# Designing a nanobody against a Stage 0 sporulation protein A homolog

The target is a Stage 0 sporulation protein A homolog from Bacillota, possibly a single domain of it.

Target sequence: MSLVDEQQILQGKHVLLAEDNDLNAEIAIMILEAMGLIVERVEDGIQCVAKMEQMPAKSYDLILMDVQMPHMDGYKATKTIRELSDEGKAHIPIVALTANAFEEDRKMAISKGMNDHIAKPIDVKKVEEVIISVLK

Starting nanobody, numbered sequentially rather than by an antibody scheme: DVQLVESGGGLVQPGGSLRLSCAASESISSDDVMAWYRQGPGEQRELVAVILGNGNTGYADSVKGRFTISRDNAKNMVYLLMSNLRPEDTAVYYCNRINRDPWGQGTQVTVSS

Every structure and binding effect described here was predicted by computation, not measured.

## Design 1

Mutating the binder's Asn56 to Asp and Gly58 to Leu was strongly disfavored by the calculation. In CDR2, Asn56 had rested against target Ala34 and hydrogen-bonded to its backbone, while Gly58 grazed target Met30 and Ala34. The variant could not be placed reliably. Aspartate cannot donate a hydrogen bond as an amide does, and leucine may have crowded the target helix.

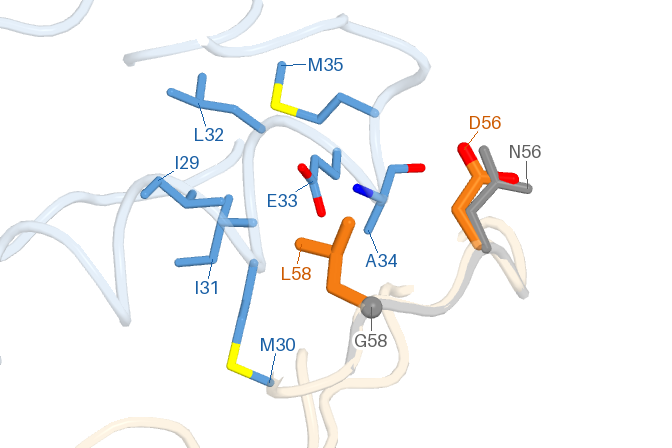
Asn56 to Asp and Gly58 to Leu, laid onto the earlier pose near target Met30 and Ala34, with old side chains gray, new ones orange and target residues blue. Here and below, any dashes link polar atoms that lie close in one sampled model; the text goes by what most predictions agree on, which may be fewer bonds.

## Design 2

The calculation disfavored Asn56 to Leu with Thr57 to Leu, and gave no dependable binding arrangement. Thr57 had only brushed target Ala34. Leucine at 56 kept roughly the size of asparagine but had no side-chain group for the hydrogen bond, a plausible cost.

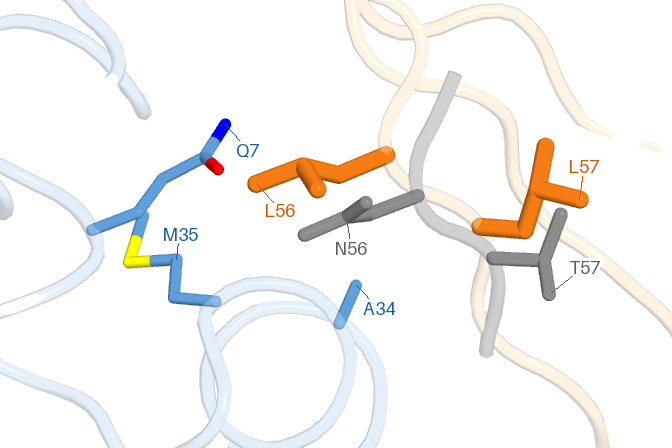
Asn56 to Leu and Thr57 to Leu, with target Gln7, Ala34 and Met35.

## Design 3

Leu52 to Trp, paired with Thr57 to Tyr, was heavily disfavored. Leu52 of CDR2 had nestled against target Ala34, Met35 and Val124, a hydrophobic patch well suited to an aliphatic side chain. Large rings may not have fitted here, though the uncertain model could not show a clash.

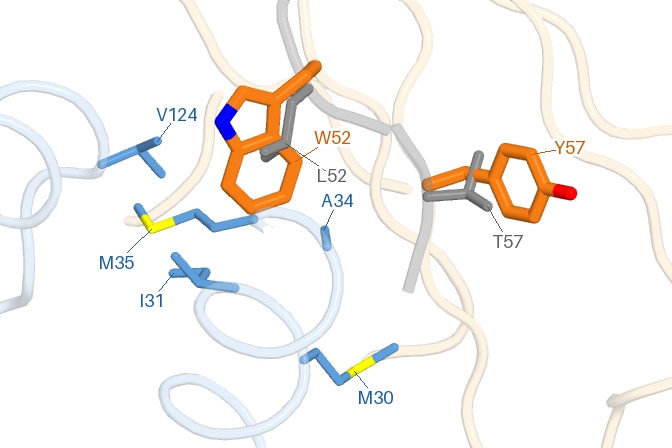
Leu52 to Trp and Thr57 to Tyr, with target Ala34, Met35 and Val124.

## Design 4

Leu52 to Val and Asn99 to Gln were together disfavored, and the binder's placement became uncertain. The shorter valine may have failed to span the patch that leucine covered. In CDR3, Asn99 had leaned on Pro121 in a target loop, and glutamine lengthened it while keeping a polar tip.

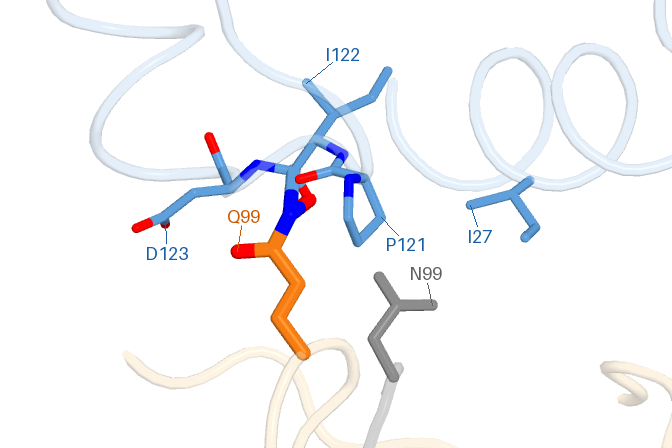
Asn99 to Gln, near target Ile27 and Pro121.

## Design 5

Next came Val50 to Trp and Asn54 to Ser, which the calculation strongly disfavored. Both sit in CDR2, where Val50 had pressed against target Met30 and Asn54 had just reached target Gln7. No trustworthy complex emerged. The bulky indole seemed the likelier culprit, but it was not tested alone.

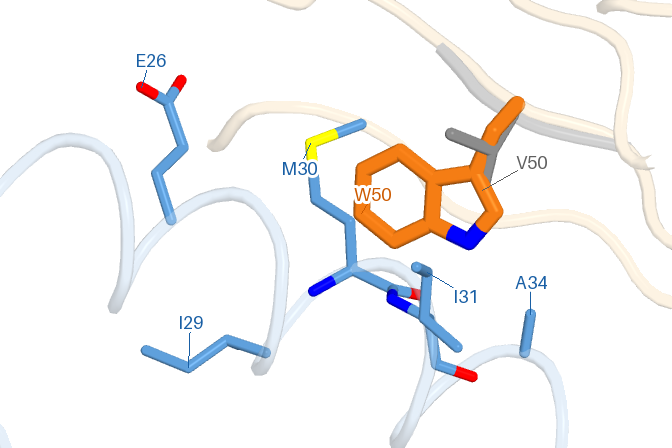
Val50 to Trp, laid onto the earlier pose beside target Met30 and Ile31.

## Design 6

The combination of Asp31 to Arg and Asn99 to Phe was disfavored, again without a reliable model. Asp31 of CDR1 had made glancing contact with target Lys125, so arginine may have brought repulsion between positive charges. That could have masked any benefit from a ring near target Pro121.

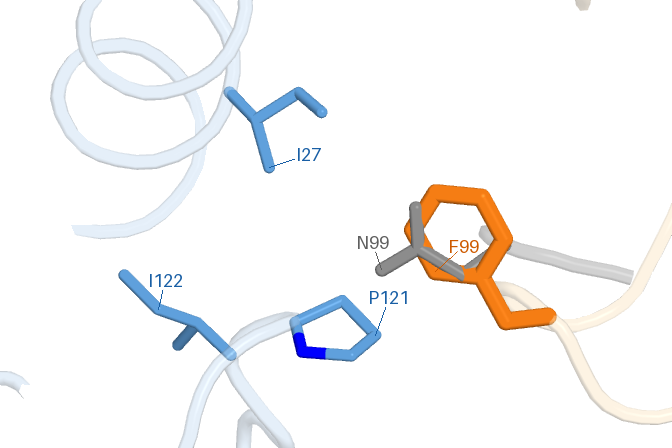
Asn99 to Phe, with target Ile27, Pro121 and Ile122.

## Design 7

With Leu52 to Tyr and Tyr59 to Met, the design was disfavored. Tyr59 of CDR2 had only skimmed target Met30, whereas Leu52 had been well engaged. The new contacts could not be established, but with larger and smaller replacements both in losing designs, leucine's shape appeared to suit position 52.

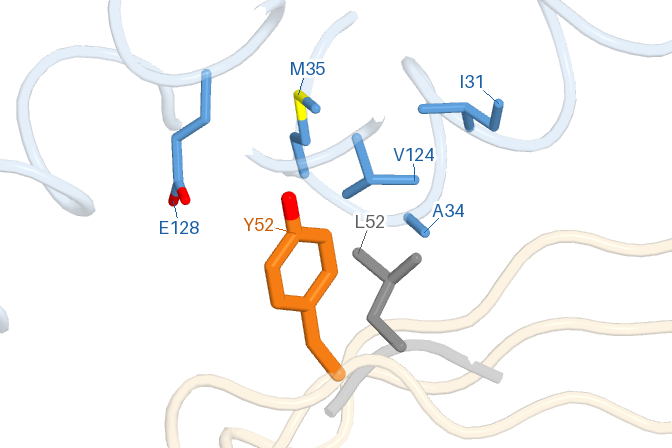
Leu52 to Tyr, among target Ala34, Met35 and Val124.

## Design 8

Asp31 to Gly together with Asn54 to Asp was disfavored by the calculation. The original residues had only lightly touched target Lys125 and Gln7, respectively, yet the variant found no convincing position. Losing the negative charge near the lysine may have mattered, though such faint contacts explained little.

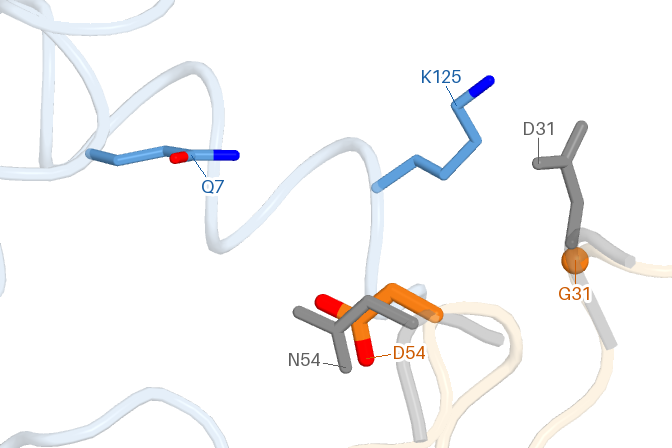
Asp31 to Gly and Asn54 to Asp, with target Lys125 and Gln7.

## Design 9

The calculation disfavored Asn56 to Val combined with Tyr59 to Ile, leaving the complex poorly defined. Like aspartate and leucine, valine lacked the amide that had bonded to the backbone of target Ala34, a possible shared cause. The starting nanobody remained the current lead.

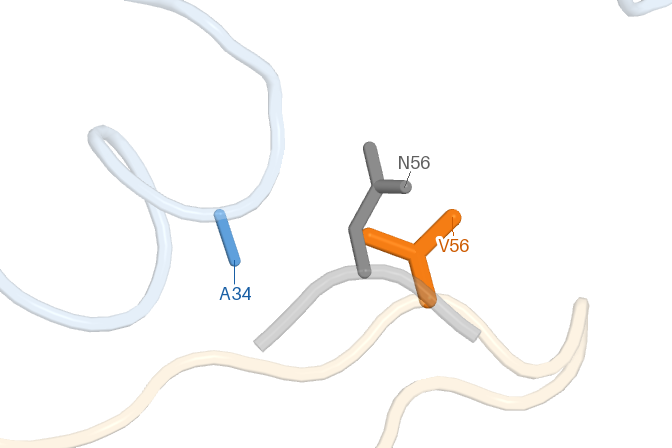
Asn56 to Val, beside target Ala34.

## Design 10

Thr57 to Ser with Asn99 to Tyr was favored by the calculation, and this design became the current lead. Ser57 brushed target Ala34 just as threonine had. Tyr99 kept the contact with target Pro121 and also reached Ile27, bridging a loop and a helix.

Aromatic rings pack well against proline and aliphatic side chains, so the tyrosine probably contributed, although neither mutation was isolated. The similar phenylalanine in design 6 may have been held back by its partner, Arg31, or by its missing hydroxyl.

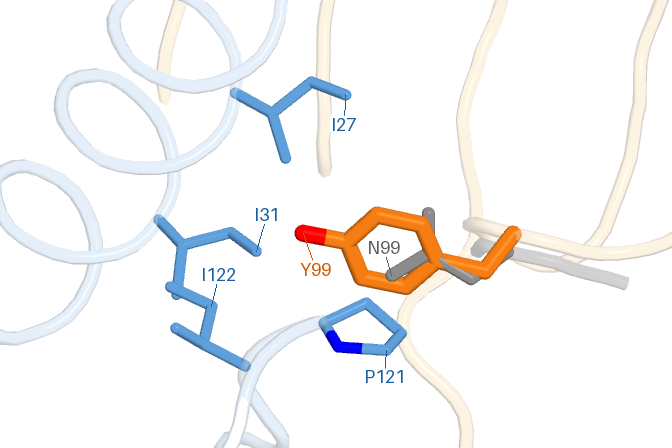
Asn99 to Tyr, with target Ile27, Ile31 and Pro121.

## Design 11

Against the new lead, Asp31 to Tyr and Tyr59 to Trp were disfavored. In that lead, Asp31 formed a salt bridge with target Lys125, whereas Tyr31 made no lasting contact. Trp59 still only grazed target Met30. The binder's framework Glu46 no longer sat near the like-charged target Glu26, but any relief apparently did not make up for the lost bridge.

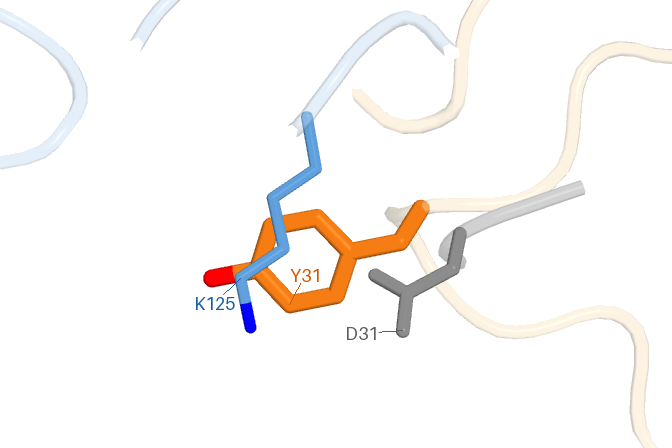
Asp31 to Tyr, next to target Lys125.

## Design 12

Leu52 to Tyr, this time with Ser57 to Glu, was sharply disfavored and gave no credible arrangement. Tyrosine again replaced the leucine fitted to target Ala34, Met35 and Val124. Glutamate added length and negative charge beside the nonpolar target Ala34, which may have compounded the problem.

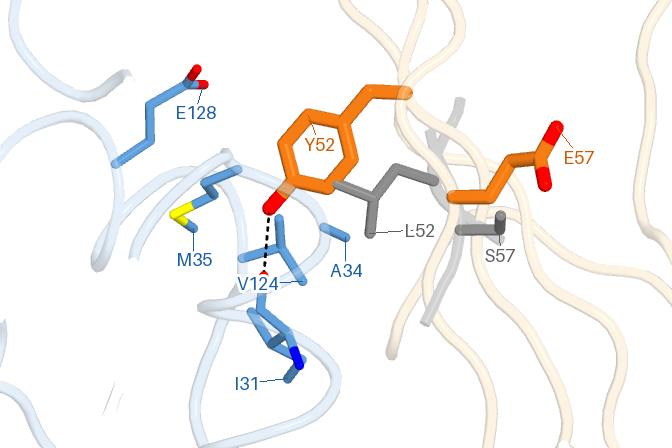
Leu52 to Tyr and Ser57 to Glu, with target Ala34, Met35 and Val124.

## Design 13

The calculation strongly disfavored Val50 to Ile alongside Tyr99 to His. Histidine, smaller and more polar, may have covered target Ile27 and Pro121 less well. Isoleucine added bulk near target Met30 while keeping valine's branch close to the backbone. Without a dependable model, their effects could not be told apart.

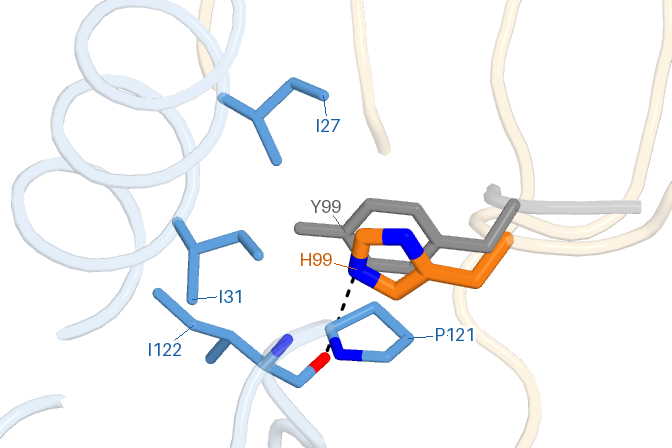
Tyr99 to His, near target Ile27 and Pro121.

## Design 14

Val50 to Leu and Gly58 to Ala were favored, and both were carried into the current lead. Leu50 held on to target Met30 and extended to Ile31. The methyl group of Ala58 turned glycine's faint contacts with target Met30 and Ala34 into close packing.

These modest additions seemed to fill space along the helix, where Trp50 and Leu58 may have been too large. Leucine also branches farther out than isoleucine, perhaps giving a better fit at 50. In the binder's framework, Lys64 lost its salt bridge to target Glu33, while Glu46 lost its unfavorable closeness to target Glu26.

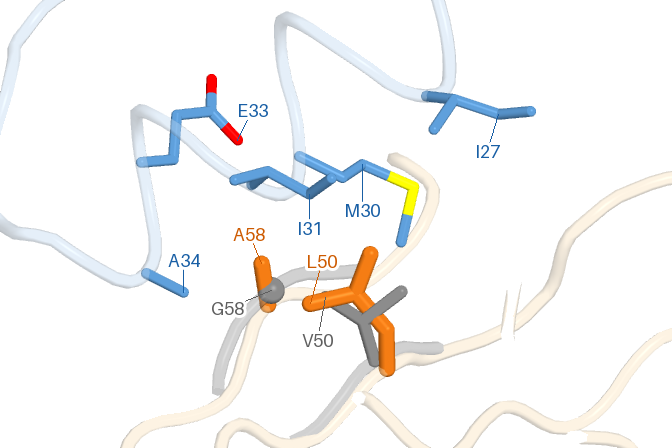
Val50 to Leu and Gly58 to Ala, against target Met30, Ile31 and Ala34.

## Design 15

Val33 to Ile with Arg100 to Tyr was favored by the calculation, and both mutations were kept. In CDR1, Ile33 retained valine's contact with target Val124 and reached Ile31 as well. Position 100 in CDR3 had no persistent target contact before or after. The added hydrophobic packing was the more evident explanation, though an indirect effect of Tyr100 remained possible.

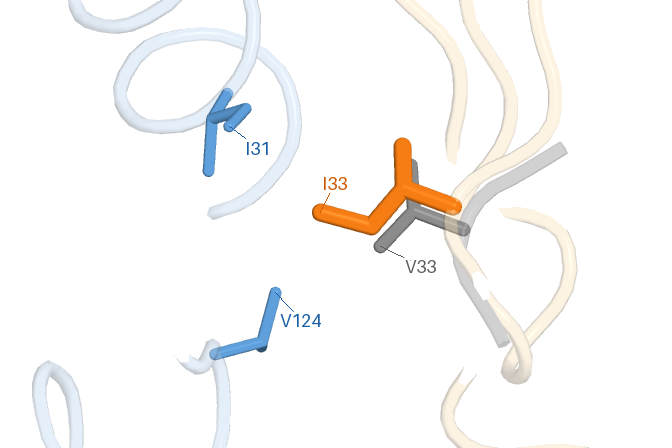
Val33 to Ile, with target Ile31 and Val124.

## The final design and what the predictions favor

Design 15 was the best overall and was strongly favored over the start, with moderate confidence in its predicted interface. It carried Val33 to Ile, Val50 to Leu, Thr57 to Ser, Gly58 to Ala, Asn99 to Tyr and Arg100 to Tyr.

Final sequence: DVQLVESGGGLVQPGGSLRLSCAASESISSDDIMAWYRQGPGEQRELVALILGNGNSAYADSVKGRFTISRDNAKNMVYLLMSNLRPEDTAVYYCNRIYYDPWGQGTQVTVSS

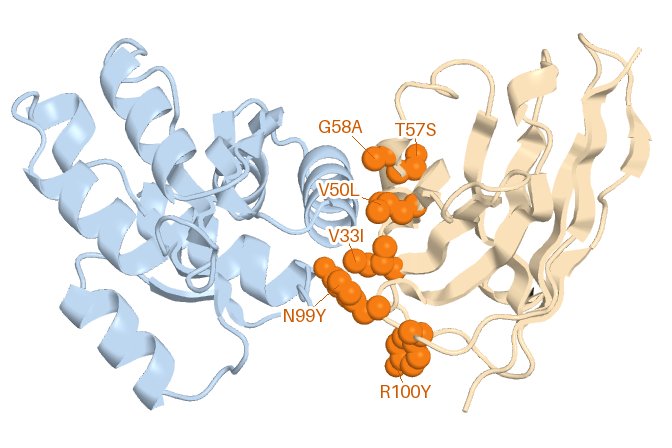
The final complex, with the target pale blue, the binder pale orange and side chains that differ from the start as orange spheres.

The predictions favor covering the target's hydrophobic helical surface with medium-sized aliphatic side chains. The binder's framework Leu47 met target Ile27 and Met30, Leu50 met Met30 and Ile31, Ile33 met Ile31 and Val124, and Leu52 met Ala34, Met35 and Val124. They also favor a small alanine at binder position 58, against target Met30 and Ala34, and a tyrosine at 99, which finally spanned target Ile27, Ile31 and Pro121.

Around this core, they favor keeping the binder's Asp31 for its salt bridge to target Lys125, and Asn56 for its hydrogen bond to the backbone of target Ala34. Because mutations always came in pairs, each preference is an inference. With that caution, the predictions advise against tryptophan at binder position 50, replacing Leu52, large side chains at 57 or 58, and giving up the acid at 31 or the amide at 56.